# Reading a minibinder interface on a cyanobacterial protein

The surface covered by the binder combined a short strand and its adjoining loop, a stretch near the amino terminus, and neighbouring helices and loops bearing both charged and hydrophobic side chains. It belonged to a putative restriction endonuclease domain-containing protein from Cyanophyceae.

Target sequence: MTQTPIKLTFEEYLTYDDGTDNRYELEDGVLIPMTPASPIHSDIIGFLFICFYQEIQRRNLDLKVKQGDVGIRTRLSRSRQPDIAIIQGEDWRRLRKFKKSAILEVPALLVVEVVSPGEDNENRDYVKKMTEYAEFGISEYWIIDPLTEQVIVNFLMNGSYQNTIFTGQQRIISQLFPDLNLTVEQVLVVE

Starting binder, 89 residues: MIDERLVAELRELADEARELLRRLLRGDRSEARIEAELEAAEELAEEKFREAVRAMRGMNTEEREELRPLLNELERAFDRVKREYRARQ

Predicted structure:
């Protein structure tokens, strides 16, 4: 006999508190526990956060870069928590008025996901999220895969993603940050 | 103000979900038909959710806040049908 998983509406998810420090995504009403990042996952995210933050400051852009603590409502009963989100400044200022959860209900400009080890999760998660993020309207989506040693940059065009795969010493090309001077090797070999 | 067509379409989809719930509660014998209708209506609701999100970029704060109750009611209407359908399986 299996127990029915907890099912929540998005409004219930916004105020959900089980008294723990656990973090959850919401997937079609079901709470999905998030696991701690691996050390390499954490290194990659921290490095990219600094790179994006510095580029935003250098260009004096009204954007916010967030890591690991901002959700995005991508469907009526679905909320994702990407590893990095680049958010319009006005959208972030609006969110600061909430008391419980920082969950964006409009598209972020750029989202990064670092692939975690595991065959099913690896393939399933980032493929499913590609369709979901494109349909939601996120303009730029980076998939960073330390196992295959590549960065895939997806750019939204006419309702679907067009992607480019970068490897090795190739410079990663971003449309949001066209002057960003960053190679795949720099992202994957962070020490 | 927000797009009157978008508002009407969101309300119509919520009303469709409510009608599916009423049929389910009456014990109508076409459960397989109700499931198919629910799946189709839910997909249209998700398409309309995405349309609403795209429209938010052109909205001020007050307009976005007027839209939020409509989206929340749409979700609640479908959640009620799904809970009742599941309880009868």
């Amino acid at each position: 006999m299996t127990q029915t998983p907890i099912k929540l509406t998005f409004e219930e998810y916004l105020t959900y508190d089980d008294g723990t420090d656990n973090r959850y995504e919401l997937e079609d009403g079901v709470l999905i526990p998030m696991t701690p990042a691996s050390p390499i996952h954490s290194d990659i995210i921290g490095f990219l956060f600094i790179c994006f933050y510095q580029e935003i400051q250098r260009r004096n852009l009204d954007l916010k870069v967030k890591q690991g603590d901002v959700g995005i409502r991508t469907r009526l009963s679905r909320s994702r928590q990407p590893d990095i989100a680049i958010i319009q400044g006005e959208d972030w200022r609006r969110l600061r008025k909430f008391k419980k959860s920082a969950i964006l209900e409009v598209p972020a400009l750029l989202v990064v996901e670092v692939v975690s080890p595991g065959e099913d999760n690896e393939n399933r998660d980032y493929v499913k999220k590609m369709t979901e993020y494109a349909e939601f309207g996120i303009s730029e989506y980076w998939i960073i895969d330390p196992l295959t040693e590549q960065v895939i940059v997806n750019f939204l065009m006419n309702g679907s993603y067009q992607n480019t795969i970068f490897t090795g010493q190739q410079r990663i090309i971003s449309q949001l940050f066209p002057d960003l001077n960053l190679t795949v090797e720099q992202v994957l070999v962070v020490e | 103000m927000i797009d009157e067509r978008l508002v009407a379409e969101l309300r119509e989809l919520a009303d469709e979900a409510r009608e599916l719930l009423r049929r389910l509660l009456r014990g109508d014998r076409s459960e397989a038909r109700i499931e198919a209708e629910l799946e189709a209506a839910e997909e249209l609701a998700e398409e309309k959710f995405r349309e609403a999100v795209r429209a938010m970029r052109g909205m001020n704060t007050e307009e976005r806040e007027e839209l939020r109750p409509l989206l929340n009611e749409l979700e609640r209407a479908f959640d009620r049908v799904k809970r009742e359908y599941r309880a009868r399986q």

The binder's helix 2 lay across the target's R73 to L76, reaching toward P107 and F136, while helix 3 ran from the target's R94 to T9. Every structure and binding effect here was computed, and would need experiments to confirm it. Each trial mutated the binder and was compared with the running best, initially the starting design.

## Helices 2 and 3 along the covered surface

Trial 1 combined R50A and T61I, and was predicted to weaken binding. In helix 2, R50 had formed a salt bridge with the target's E135, which alanine only grazed. In helix 3, isoleucine gained contact with the target's R94 and F98. The binder's F49 also lost the target's F136, and E46 its bridge to the target's R75. The losses may have outweighed the gain, though neither mutation was tested alone.

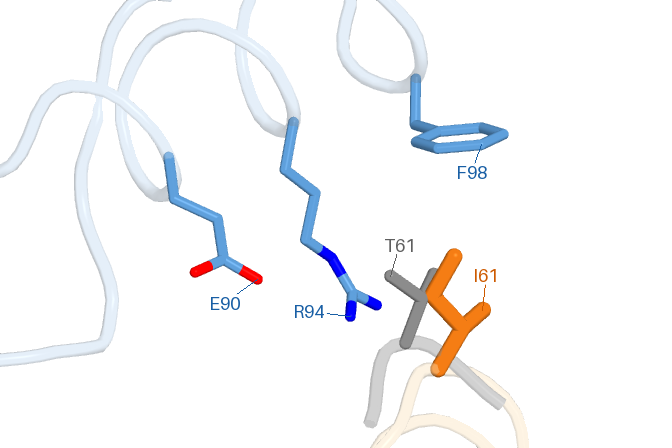
T61I beside the target's E90, R94 and F98, with the old side chain gray, the new one orange and target residues blue. Only one of the repeated predictions is pictured each time, with dashes for its possible hydrogen bonds; a bond that most other predictions lack is treated as absent in the text.

In trial 2, A45K lowered predicted affinity. The longer side chain in helix 2 lay against the target's L76, but the binder's neighbouring E46 lost its contacts with L76 and its salt bridge to the target's R75. Lysine seemingly gained one contact at its neighbour's expense.

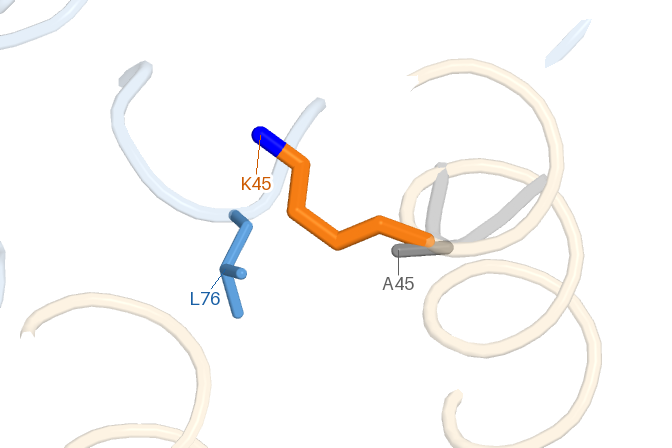
A45K next to the target's L76.

Trial 3 made R68K and E75K in helix 3, and predicted binding was greatly reduced. R68 had paired with the target's E105. E75 had formed a salt bridge with the target's R73 and hydrogen bonds to S77 and the F10 backbone. The variant could not be placed reliably on the target. Charge reversal at 75 was the likelier cause, since lysine cannot accept hydrogen bonds and would repel R73.

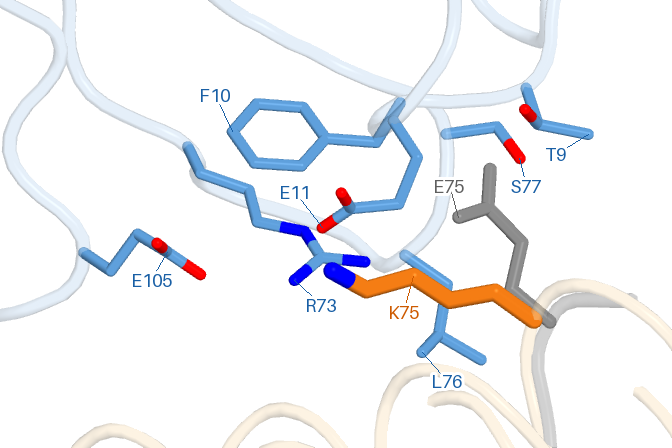
E75K near the target's F10, R73 and S77, with the variant laid onto the earlier design's pose.

With R64M and L74Q, both in helix 3, trial 4 was inferior by the score. Methionine reached the target's F98 but gave up arginine's salt bridge to D91, while glutamine retained little of leucine's contact with the target's L76. Several helix 2 contacts also disappeared, so the cost could not be pinned on either position.

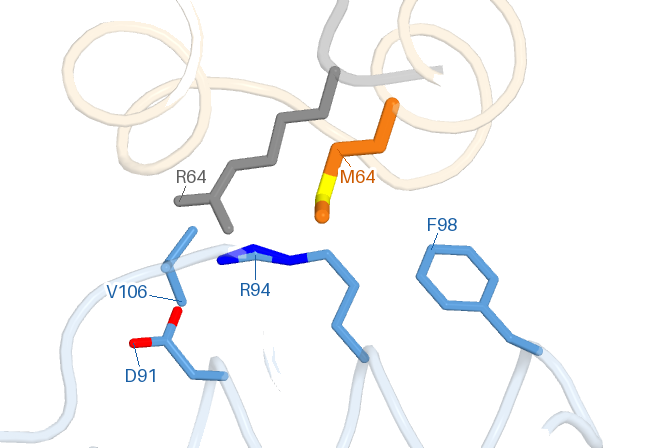
R64M among the target's D91, R94, F98 and V106.

Trial 5, carrying E46A and R57K in helix 2, was predicted to bind much more weakly. E46 had touched the target's R75 and hydrogen-bonded to the L76 backbone, whereas alanine made no lasting contact. Lysine still lay against the target's P107, but lacked arginine's hydrogen bond to that backbone and its bridge to D91. Keeping the charge had not preserved the contacts, perhaps because lysine lacks arginine's broad, branched tip.

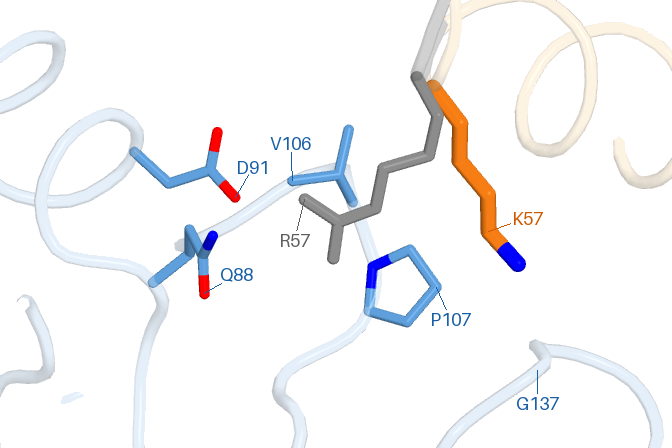
R57K near the target's D91, V106 and P107.

## Binder position 50 and the target's R73 to S77

In trial 6, R50L was predicted to strengthen binding greatly, and it entered the running best. Leucine surrendered the salt bridge with the target's E135 but nestled against R75, E135 and F136. The binder's E46 also lost its bridge to the target's R75. Covering an aromatic ring and the carbon stems of charged residues was apparently worth more than these ion pairs. Alanine in trial 1 had been too short to do this.

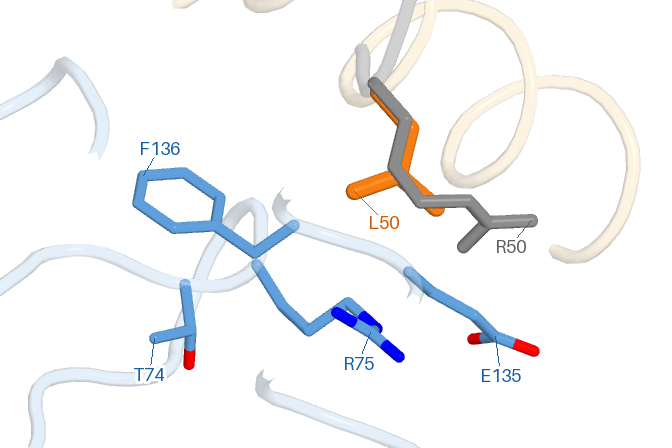
R50L beside the target's R75, E135 and F136.

Predicted affinity was far lower in trial 7, which paired R23A with L71D. Position 23, in helix 1, stayed clear of the target with either side chain. In helix 3, L71 had only brushed the target's R73 and L76. Aspartate formed a salt bridge with R73 but also approached the target's negative E105. Repulsion and the cost of shedding water may have cancelled the benefit, although R23A could have affected the binder's own fold.

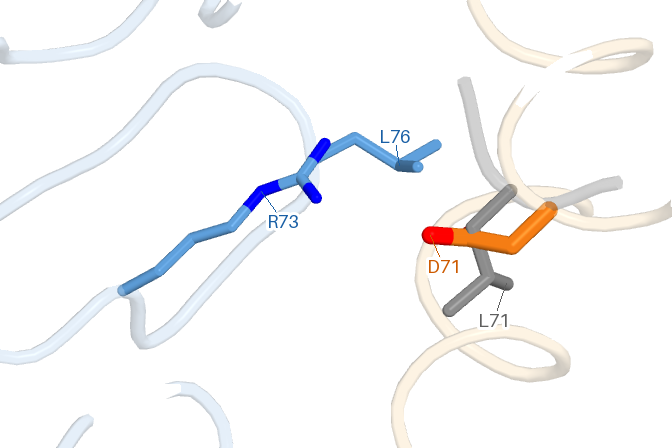
L71D beside the target's R73 and L76.

Trial 8 tested E75W alone, and predicted binding fell sharply. Tryptophan spread across the target's K7 to T9, G29, L76 and S77, but the bridge to R73 and the hydrogen bonds to F10 and S77 vanished. This isolated change suggested that the site needed the carboxylate's polar bonds more than extra bulk.

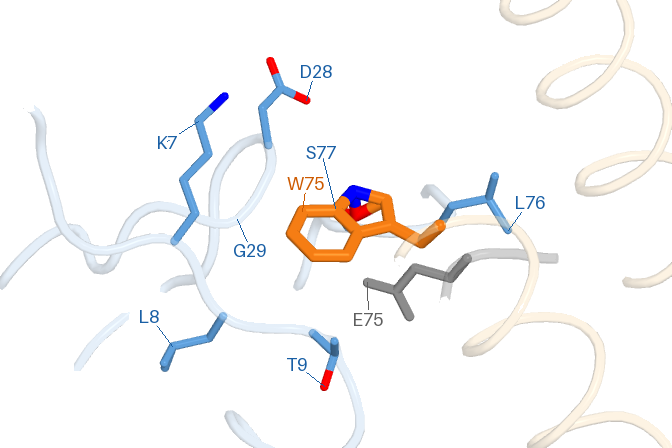
E75W among the target's K7, T9, G29, L76 and S77.

## The target's amino-terminal stretch and central strand

D79Y, in trial 9, left predicted binding essentially unchanged and was not kept. Both side chains rested against the target's T9 from helix 3. The binder's R83 lost its bonds to the target's K7 and E12, while R57 gained contact with the target's V106. This end of the interface appeared tolerant.

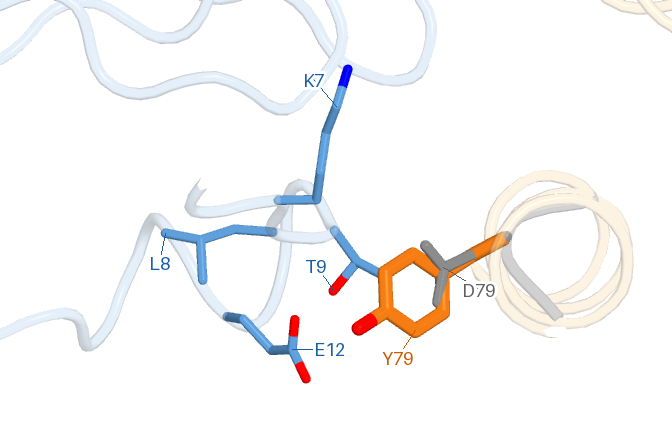
D79Y near the target's K7, T9 and E12.

Trial 10 joined M56F to E75R and was far inferior by the score. Phenylalanine in helix 2 kept methionine's contact with the target's V106. Arginine at binder position 75 lost glutamate's hydrogen bonds and paired with the target's E105, close to the like-charged R73, and the binder shifted position. This fitted a need for glutamate there, though M56F may have contributed.

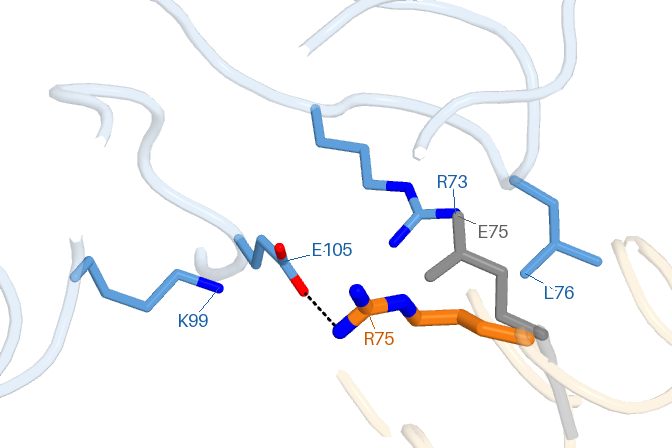
E75R near the target's R73, K99 and E105, with the old binder laid onto the new pose.

The mutations of trial 11, A45M and F49Y, were predicted to weaken binding substantially. Methionine leaned on the target's L76. Tyrosine kept phenylalanine's contacts with the target's R73 to L76 and added a hydrogen bond to the R73 backbone. Across in helix 3, however, the binder's L74 and E75 lost touch with L76. As with A45K, extra bulk near this leucine may have displaced existing partners.

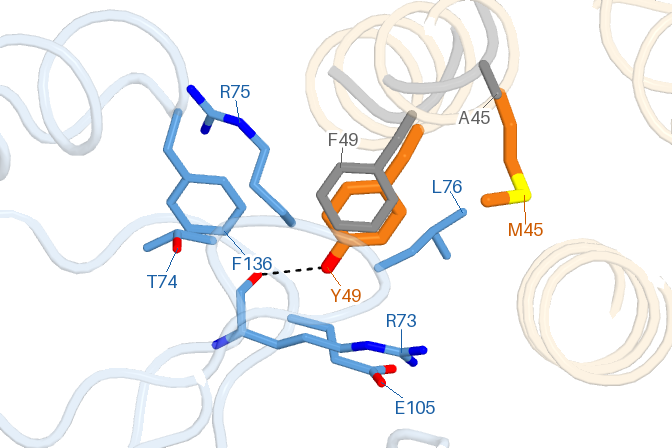
F49Y and A45M around the target's R73, T74, R75 and L76.

## The charged flanks and the strand between them

Trial 12 introduced E46Y and R68H, and was predicted to bind more weakly. Tyrosine hydrogen-bonded to the target's E135 in place of the L76 backbone. Histidine exchanged arginine's salt bridge with the target's E105 for a hydrogen bond to K99. Losing the backbone bond was a plausible cause, since it had also gone missing in trials 2 and 5.

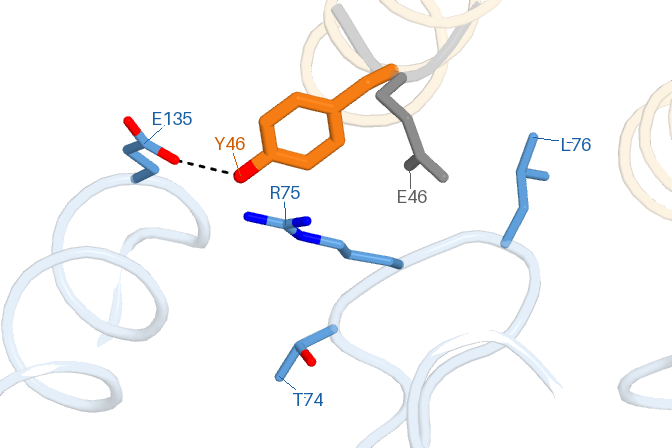
E46Y near the target's R75, L76 and E135.

Predicted affinity was higher in trial 13, with T61D and R68I, and both joined R50L in the running best. Threonine had hydrogen-bonded to the target's R94, whereas aspartate formed salt bridges with R94 and K97 and touched F98. Isoleucine stayed against the target's E105, giving up the salt bridge but removing a positive charge near K99. Both plausibly suited this lysine- and arginine-rich flank, and their contributions were not separated.

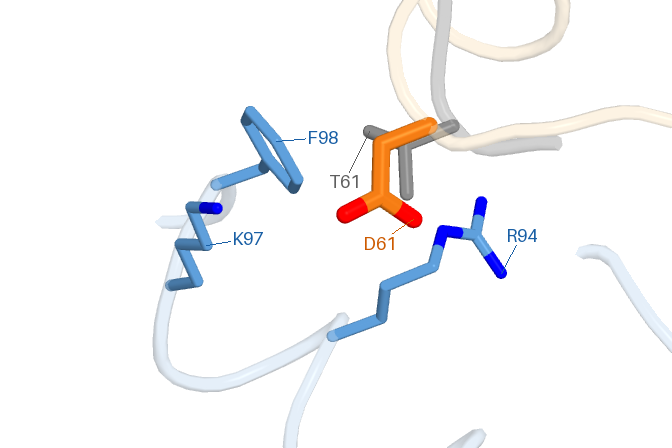
T61D beside the target's R94, K97 and F98.

In trial 14, R86E made no appreciable difference to predicted binding and was not retained. Arginine, near the end of helix 3, had only skimmed the target's K7. Glutamate formed no persistent contact, so the position was probably too peripheral for its charge to matter.

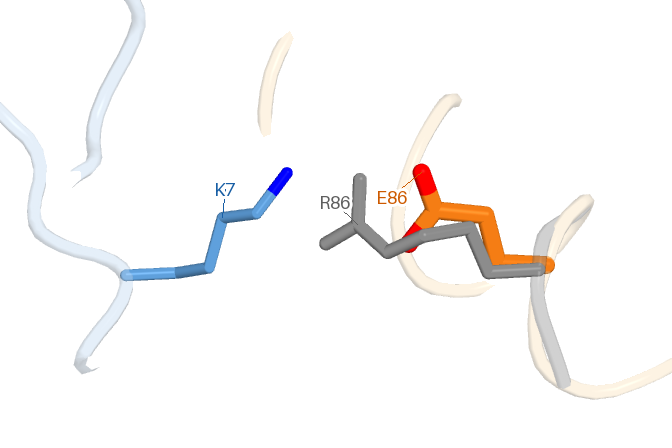
R86E and the target's K7.

F49Q and E65D, in trial 15, greatly reduced predicted binding. Phenylalanine had spanned the target's R73 to L76 and F136, while glutamine kept only R75 and a hydrogen bond to the L76 backbone. In helix 3, the shorter aspartate left the target's F98 and K99 for R94. The binder shifted, and its E46, M56 and R57 lost contacts, suggesting that the ring had helped seat helix 2, although E65D could share responsibility.

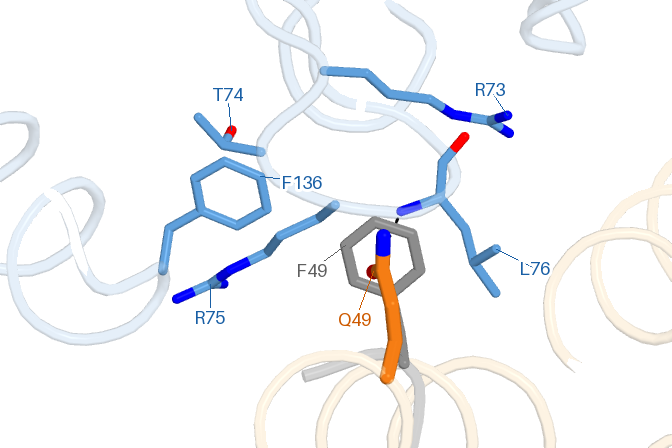
F49Q against the target's R73 to L76 and F136.

Trial 16 made R64F, with predicted affinity about level, and the running best stood. Phenylalanine lay against the target's R94 and V106, losing the bridge to D91 but also the repulsion from R94. The binder's R57 lost its bonds to the target's D91 and P107 and found the G137 backbone. Gains and losses apparently balanced.

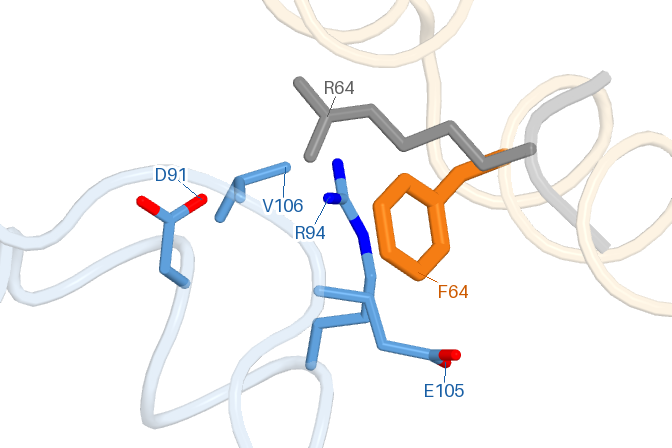
R64F among the target's D91, R94 and V106.

## The interface as a whole

The best design carried R50L, T61D and R68I. It had a confidently modelled interface and was predicted to bind much more tightly than the start.

Final binder: MIDERLVAELRELADEARELLRRLLRGDRSEARIEAELEAAEELAEEKFLEAVRAMRGMNDEEREELIPLLNELERAFDRVKREYRARQ

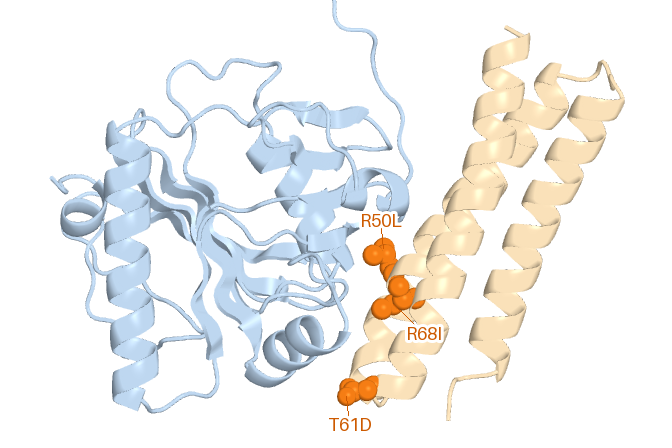
The final complex, with the target pale blue, the binder pale orange and side chains that differ from the start as orange spheres.

The predictions favored a hydrophobic centre on helix 2, with phenylalanine at binder position 49 across the target's R73 to L76, and leucine at 50 against the target's R75, E135 and F136. Around it they favored precise polar contacts, most clearly the binder's E75, bonded to the target's F10, R73 and S77. Paired mutations also supported keeping the binder's E46 and R57, which held the target's backbone. On the positively charged flank, aspartate at 61 and isoleucine at 68 were favored together, while binder positions 64, 79 and 86 each tolerated a very different side chain.

The predictions argued against bulk or positive charge at binder position 75 and larger side chains at 45. With less certainty, they also disfavored polar replacements at 49, 71 and 74, even where these offered a new hydrogen bond or salt bridge.